Binding a surface crowded with positive charge takes more than negative charge, because the greasy and polar spots between the charges also have to be matched. The target here is a TF-B3 domain-containing protein from Saliceae; B3 domains are best known as DNA-binding modules of plant transcription factors. The site combines basic residues (Lys6, Arg15, Arg16, Arg50, Lys58) with a small hydrophobic area around Ile9, Leu18 and Ala77, and with the polar Thr10 and Ser11.

Target: MKEVTKTLITSDIERRLLLPENCLKNFPRGRETFLKIRDEDGIVWTFRCRIPPGKHSKPALYGEYWSIFVRKKGLKAGDIIVIVFNNVVAPAAGPGGDHFEIKVKKTSPETRN

The binder was a 78-residue helical minibinder, and most of its contacts came from its third helix.

Starting design: SEEEEAEEASRKYSVEELREIVRILREAIAAVERLMKRFGGRIGEELQAILDALDDPLDYYEHVLMRARKREAAEEQQ

This is the structural model for those sequences.
């Protein structure tokens, strides 16, 4: 079982989630794909995903559903996300959403309003 | 580690310098994104490669800035 932990920065909130290199090793590079990921409430999200070409490329998750996720979970810079890579394999790679879970840890003090 | 490198960099530069670095990177990204709205194909691919190259340092320096701000805030408690 593998986990990726990231403390969110402003660009993650406003534009896209940038993940550490090598965390999506089996995904295609150089083109857009989709990543299905289950949250703590059991809701499956489909994010646009792109891994730039190059050996040190960092995957990006983005698109309208990333923006909606950020708003729905009230994510702010300083909050922590944890992405868990489950070993359960869906027969149709990607569509089942069973490979990934995302957890949120709210660690930032509320600084607006 | 990456965490140790970010911590060291957060002590090397002032918060003001880090804000300037982040601002410049964001402005560069925005300019490239505006061009990408007008151009696709090979030009669009070239512009995407530039965005990719800018995203890495932006991610790094935003983390460095966050650490520097936390340290500054903690020191103000004294």
């Amino acid at each position: 079982m593998k986990e990726v932990t990231k403390t969110l920065i402003t660009s993650d909130i406003e534009r896209r989630l940038l993940l550490p290199e090598n965390c999506l090793k089996n995904f295609p590079r150089g083109r857009e794909t989709f990543l299905k990921i289950r949250d703590e409430d059991g809701i499956v999200w489909t994010f646009r995903c792109r891994i730039p070409p190059g050996k040190h490329s960092k995957p990006a998750l983005y698109g309208e559903y990333w923006s909606i996720f950020v708003r729905k979970k009230g994510l702010k810079a300083g909050d922590i996300i944890v992405i868990v890579f489950n070993n359960v394999v869906a027969p149709a790679a990607g569509p089942g959403g069973d490979h990934f879970e995302i957890k949120v840890k709210k660690t930032s003090p509320e600084t607006r309003n | 580690s990456e965490e140790e490198e970010a911590e060291e960099a957060s002590r090397k530069y002032s918060v003001e310098e880090l804000r300037e670095i982040v601002r410049i990177l964001r402005e560069a990204i925005a300019a490239v994104e505006r061009l990408m709205k007008r151009f696709g194909g090979r030009i669009g691919e070239e512009l995407q490669a530039i965005l990719d190259a800018l995203d890495d340092p932006l991610d790094y320096y935003e983390h460095v800035l966050m650490r520097a701000r936390k340290r500054e805030a903690a020191e103000e408690q004294q």

In this starting design, binder acids Glu33, Asp52, Asp55 and Asp59 faced the target's basic residues, Glu62 hydrogen-bonded around Thr10 and Ser11, and Met66 lay against Ile9, Ala77 and Gly78. Structures and verdicts alike were computed, not measured. Each variant below was built on the best design so far and compared with it.

## Variant 1: glutamate 33 to glutamine, leucine 58 to alanine

These changes fell on helices 2 and 3 of the binder. Engagement of the target by the variant was predicted to wane, so the starting design was kept. Glu33 had formed a salt bridge with target Arg15, while Gln33 only grazed it. Leu58 had lightly touched Ser11, Arg15 and Arg16, and Ala58 kept no steady contact. A new salt bridge from binder Asp56 to Lys58 did not make up the difference. Lost hydrophobic bulk at 58 may have contributed, but the two changes were not separated.

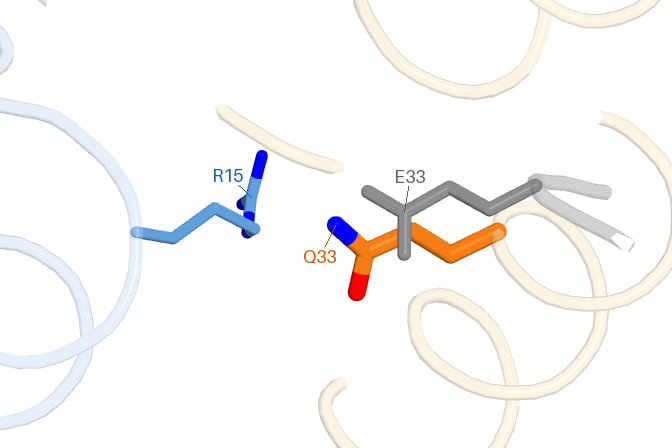
Glutamine 33 (orange) in place of glutamate (gray), near the target's Arg15 (blue). Dashes in these pictures mark polar contacts in a single prediction; the discussion ignores those that don't recur across predictions.

## Variant 2: aspartate 56 to leucine

This was a single change on helix 3. Judged against the best design so far, the variant's predicted hold on the target was firmer, and leucine 56 was carried forward. Asp56 had made only slight contact with target Leu18 and Lys58, with no salt bridge, whereas Leu56 lay snugly against Lys58. The likely reason is that a lysine side chain has a long greasy stretch below its charge, which leucine can cover.

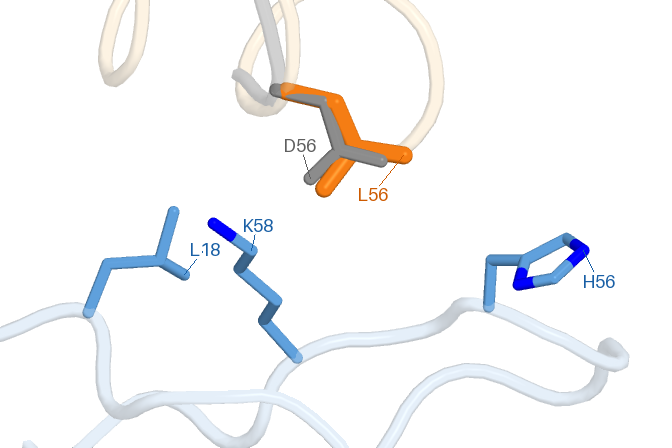
Aspartate 56 to leucine, beside the target's Leu18, His56 and Lys58.

## Variant 3: glutamate 33 to aspartate, leucine 51 to glutamine

Grafting this pair onto the best design so far was predicted to leave its grip on the target essentially unchanged, and the pair was not adopted. Asp33 lost the salt bridge to Arg15, probably because its side chain is shorter than glutamate's. Gln51, where leucine had touched nothing on the target, now brushed Arg15. The salt bridge from position 33 therefore looked dispensable, at least in this pairing.

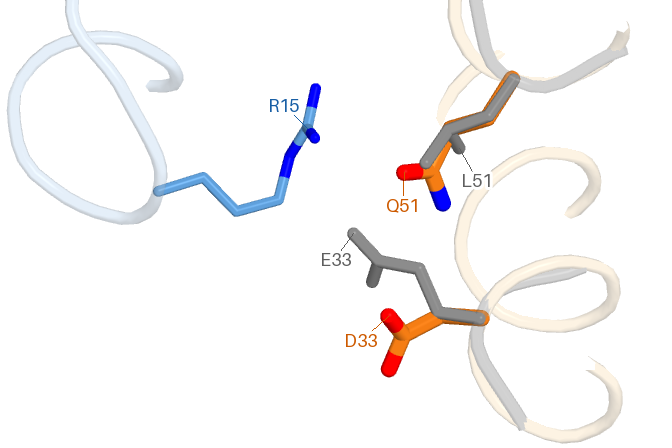
Glutamate 33 to aspartate and leucine 51 to glutamine, near the target's Arg15.

## Variant 4: arginine 26 to glutamate, glutamate 62 to threonine

Set against the best design so far, this variant was predicted to be about equivalent, and the best design stayed as it was. Arg26 had rested on target Thr10, and Glu26 held no steady contact. Glu62 had packed against Ile9 and Ser11 and hydrogen-bonded to Ser11 and to the backbone of Thr10 and Ser11; Thr62 kept only the packing on Ile9. Binder His63 gained a hydrogen bond to the backbone of Thr7, while Asp59 and Met66 lost some packing. Threonine's small, still polar side chain may have suited this mixed spot well enough.

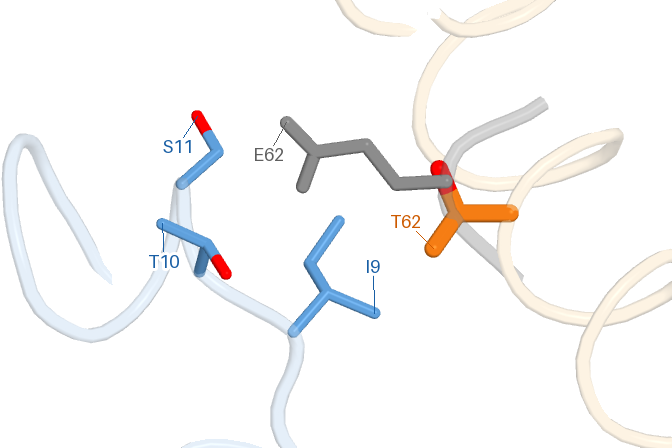
Glutamate 62 to threonine, facing the target's Ile9, Thr10 and Ser11.

## Variant 5: valine 32 to threonine

This change on helix 2 was predicted to be binding-neutral, and it was not carried forward. Neither Val32 nor Thr32 made a steady contact with the target. With nothing at the interface altered at this position, a flat result is unsurprising.

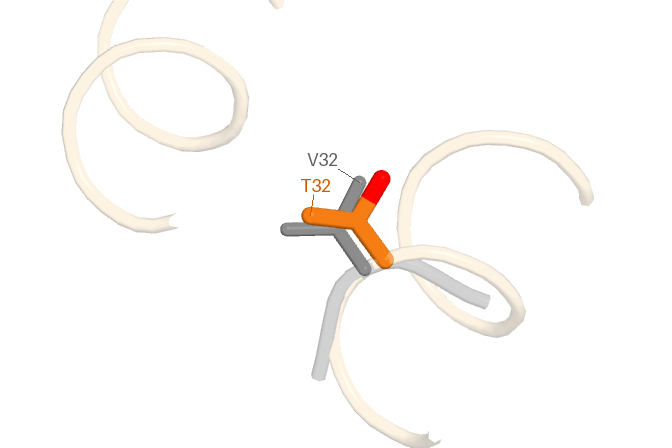
Valine 32 to threonine, with no target residue close enough to be drawn.

## Variant 6: aspartate 52 to isoleucine, leucine 58 to lysine

Predicted engagement of the target by this variant waned severely, and the best design so far was retained. Asp52 had formed a salt bridge with target Arg50 and packed on Pro52, while Leu58 had lightly touched Ser11, Arg15 and Arg16. The model found no placement of the variant reliable enough for its new contacts to be read. One change removed a negative charge and the other added a positive one, a poor match for a basic surface, though their shares in the loss are unknown.

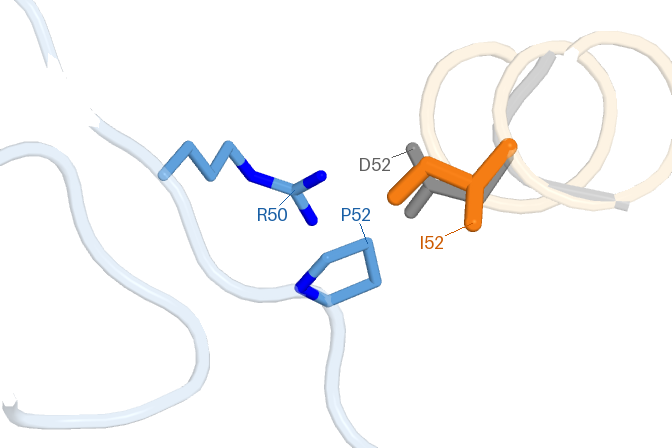
Aspartate 52 to isoleucine, laid onto the earlier design's pose, near the target's Arg50 and Pro52.

## Variant 7: aspartate 55 to asparagine, glutamate 62 to methionine

Judged against the best design so far, this variant's predicted hold on the target was far looser, and it was set aside. Asp55 had bridged both Arg15 and Arg16, and Glu62 had supplied the hydrogen bonds around Thr10 and Ser11. Again the modelled placement was too uncertain to say what replaced them. Asparagine has no charge to offer two arginines, and methionine cannot replace glutamate's hydrogen bonds; either loss, or both, may have mattered.

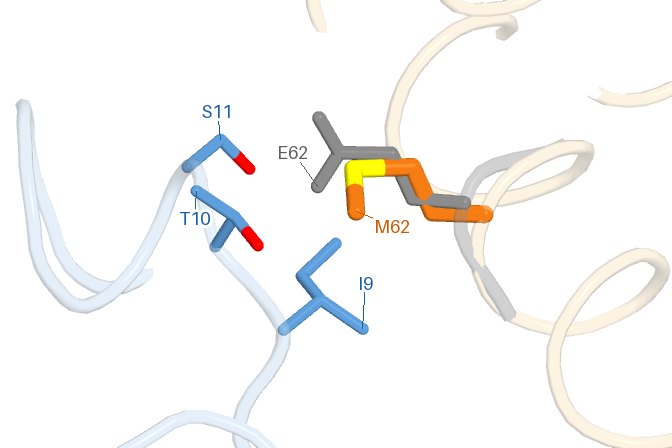
Glutamate 62 to methionine, near the target's Ile9, Thr10 and Ser11.

## Variant 8: methionine 66 to leucine

Grafting this single change onto the best design so far was predicted to leave its grip about the same, and methionine stayed. Met66 had packed on target Ile9, Ala77 and Gly78. Leu66 made lighter contact with Thr7, Leu8 and Gly78. Both side chains are hydrophobic, which may be why the exchange cost so little despite the thinner contacts.

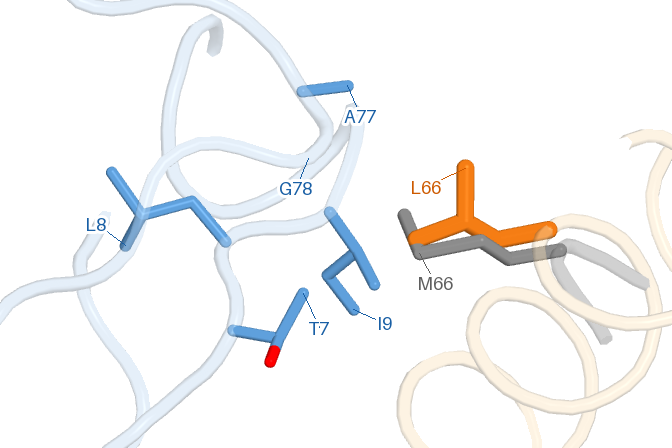
Methionine 66 to leucine, among the target's Thr7, Leu8, Ile9, Ala77 and Gly78.

## Variant 9: glutamate 2 to lysine, glutamate 62 to isoleucine

Against the best design so far, this variant was predicted to be much weaker, and it was not kept. Glu2, on helix 1, had formed a salt bridge with target Lys58, and Glu62 had its hydrogen bonds at Thr10 and Ser11. No trustworthy placement emerged for the variant. Lysine at position 2 would set like charge against Lys58, while isoleucine gives up glutamate's polar contacts; the pair does not show which hurt more.

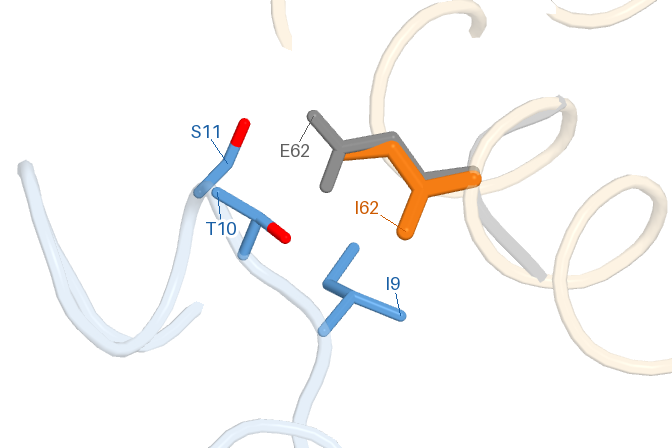
Glutamate 62 to isoleucine, laid onto the earlier design's pose, near the target's Ile9, Thr10 and Ser11.

## Variant 10: glutamine 48 to glutamate, arginine 67 to tyrosine

This pair, both on helix 3, was predicted to be a gain for binding, and both changes were carried forward. Gln48 had packed on target Arg50; Glu48 kept that packing and added a salt bridge. Position 67 touched no target residue before or after. Elsewhere, binder Glu3 and His63 gained hydrogen bonds at Thr7. The new charge pairing at Arg50 is the plainest explanation, but a contribution from tyrosine 67 was not ruled out.

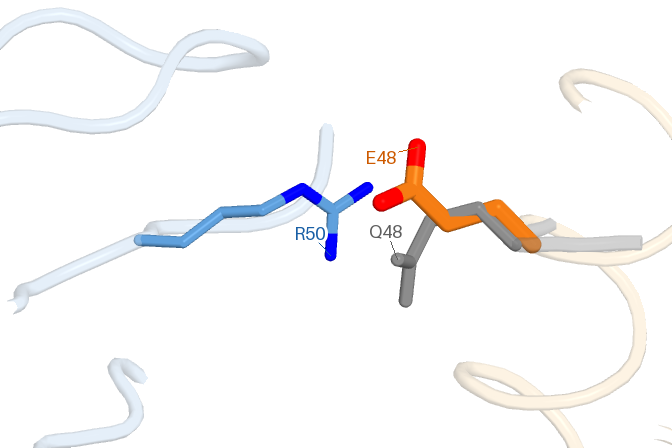
Glutamine 48 to glutamate, against the target's Arg50.

## Variant 11: isoleucine 29 to proline, glutamate 62 to methionine

Engagement of the target by this variant was predicted to drop sharply, and the best design so far stood. Ile29, on helix 2, had lightly touched Arg15, and Pro29 had no steady contact. Met62 packed on Ile9 and Thr10 but lost all of glutamate's hydrogen bonds. Proline commonly disrupts helices, so the damage may have reached beyond position 29, though methionine 62 could also have contributed.

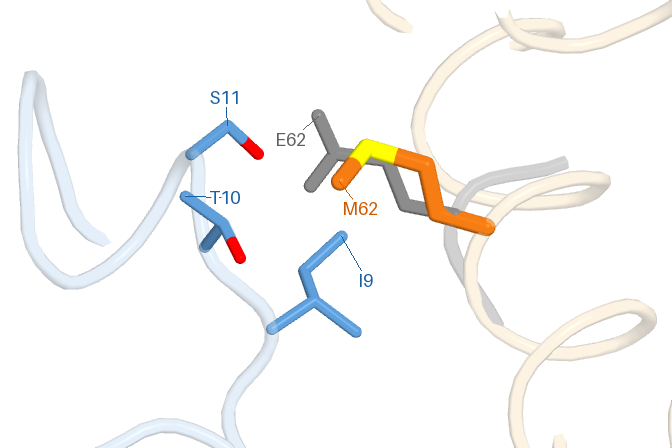
Glutamate 62 to methionine, packed near the target's Ile9, Thr10 and Ser11.

## Variant 12: isoleucine 29 to aspartate, methionine 66 to histidine

Judged against the best design so far, the variant's predicted hold was looser, and neither change was kept. Asp29 gained a salt bridge with Arg15. Met66 had packed on Thr7, Ile9, Ala77 and Gly78, but His66 kept only Thr7. Asp59 and Glu62 also lost some packing. The more polar histidine probably suited the hydrophobic area less well, and the added salt bridge did not offset the overall loss.

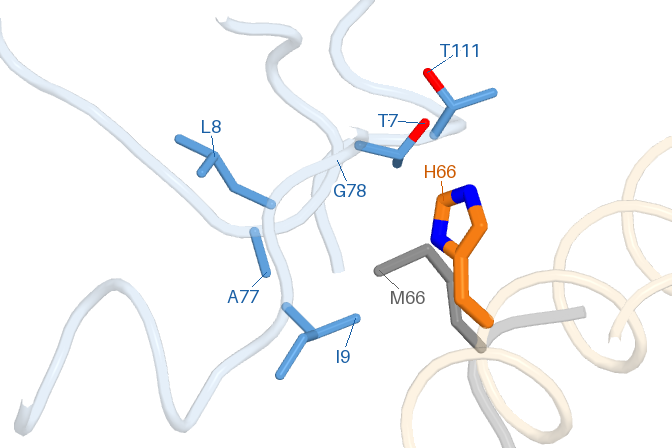
Methionine 66 to histidine, among the target's Thr7, Leu8, Ile9, Ala77, Gly78 and Thr111.

## Variant 13: arginine 26 to aspartate, aspartate 59 to glutamate

Grafting this pair onto the best design so far was predicted to leave its grip about the same, and the pair was not adopted. Asp26 lost arginine's contact with Thr10. Glu59 preserved aspartate's salt bridges to Lys6 and Lys58 and its packing on Ile9 and Leu18. Since both side chains at 59 are acidic, the key charge pairing survived, which fits the small effect.

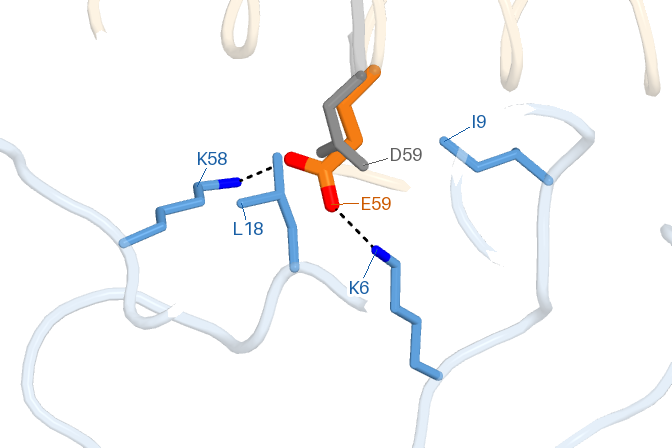
Aspartate 59 to glutamate, near the target's Lys6, Ile9, Leu18 and Lys58.

## Variant 14: methionine 66 to leucine, lysine 70 to arginine

Compared with the best design so far, this variant was predicted to be stronger, and both changes were carried forward. Leu66 packed on Gly78 alone, fewer partners than methionine had. Lys70 had made no steady contact, while Arg70 hydrogen-bonded to the backbone of Gly78. Leucine 66 alone had been neutral in an earlier background, so the arginine's new bond is the likelier source of the gain, though arginine was never tested by itself.

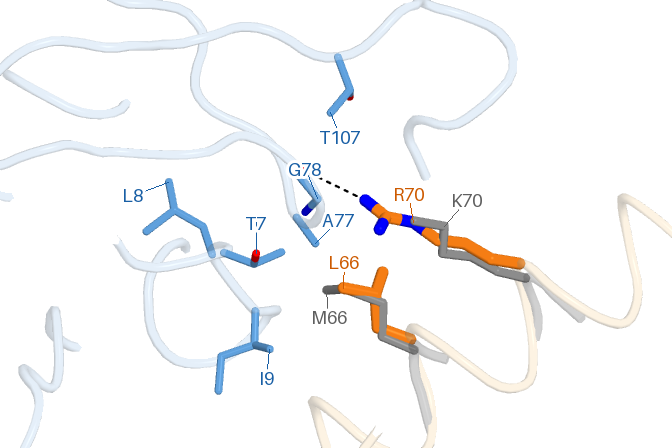
Methionine 66 to leucine and lysine 70 to arginine, near the target's Thr7, Leu8, Ile9, Ala77, Gly78 and Thr107.

## Variant 15: arginine 26 to tyrosine

This single change was predicted to be binding-neutral, and arginine stayed. Arg26 had only skimmed Thr10, while Tyr26 hydrogen-bonded to the backbone of Ser11. Leu58 and Glu62 gained packing, but Glu62 lost its hydrogen bond to the backbone of Thr10. Gains and losses may simply have cancelled.

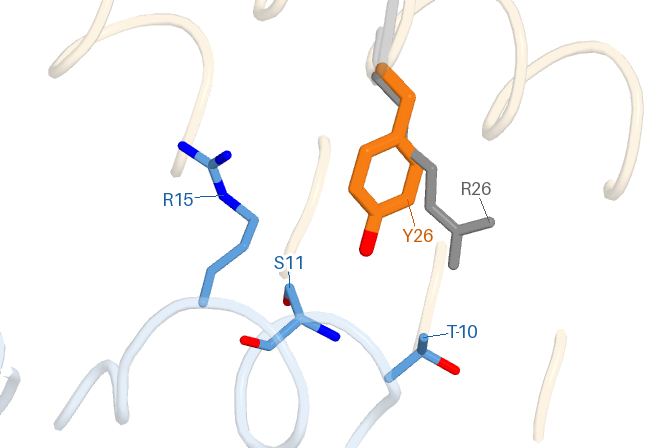
Arginine 26 to tyrosine, near the target's Thr10, Ser11 and Arg15.

## Variant 16: leucine 66 to asparagine

Predicted engagement of the target by this variant waned severely, and leucine was kept. Leu66 had packed on Gly78; Asn66 merely grazed Ile9. Hydrogen bonds from Glu3 and His63 to the backbone of Thr7, and from Arg70 to that of Gly78, vanished too. As the only change, asparagine was responsible, probably because its polar side chain is a poor substitute for leucine's hydrophobic one.

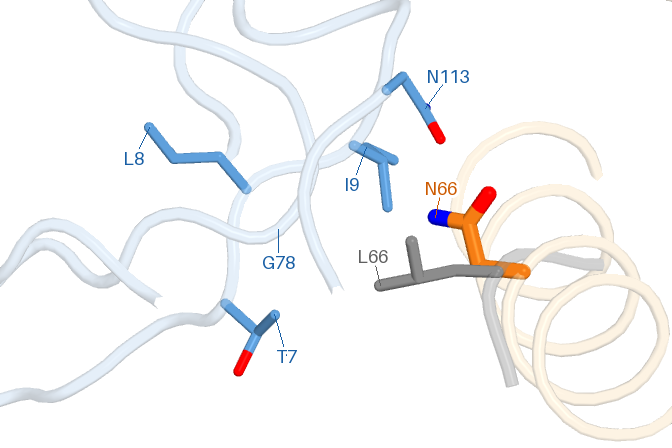
Leucine 66 to asparagine, near the target's Thr7, Leu8, Ile9, Gly78 and Asn113.

## The final design

The overall best was variant 14, which carried leucine 56, glutamate 48, tyrosine 67, leucine 66 and arginine 70. It was predicted to bind far better than the starting design.

Final design: SEEEEAEEASRKYSVEELREIVRILREAIAAVERLMKRFGGRIGEELEAILDALDLPLDYYEHVLLYARRREAAEEQQ

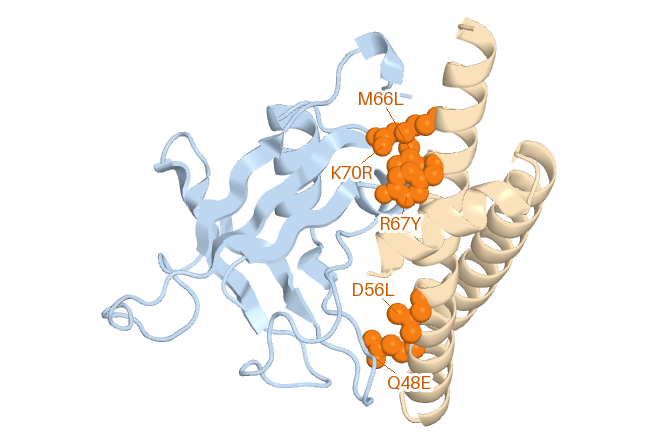
The whole final complex, with the target in pale blue, the binder in pale orange, and the side chains that differ from the start as orange spheres.

## What this target wants from a binder

The predictions favor a third helix lined with acids. Glutamate at 48 and aspartate at 52 answer Arg50, aspartate at 55 answers Arg15 and Arg16, and an acid of either length at 59 answers Lys6 and Lys58. Losing the charge at 52 or 55 coincided with large predicted losses, though always alongside a second change. Glutamate at 2 suits Lys58, with the same caution. The acid at 33 seems less critical.

Between the charges, the needs differ. Position 66 favors a hydrophobic side chain, methionine or leucine; asparagine there was clearly harmful. Leucine at 56 covers Lys58 better than aspartate did. Position 62 favors a polar side chain: glutamate served best, threonine was tolerated, and methionine and isoleucine appeared only in variants that failed badly. Arginine at 70 probably helps by reaching the backbone of Gly78.

Positions 26 and 32 look forgiving. The predictions advise against adding positive charge opposite the target's basic residues, putting proline within helix 2, or placing polar side chains at 66.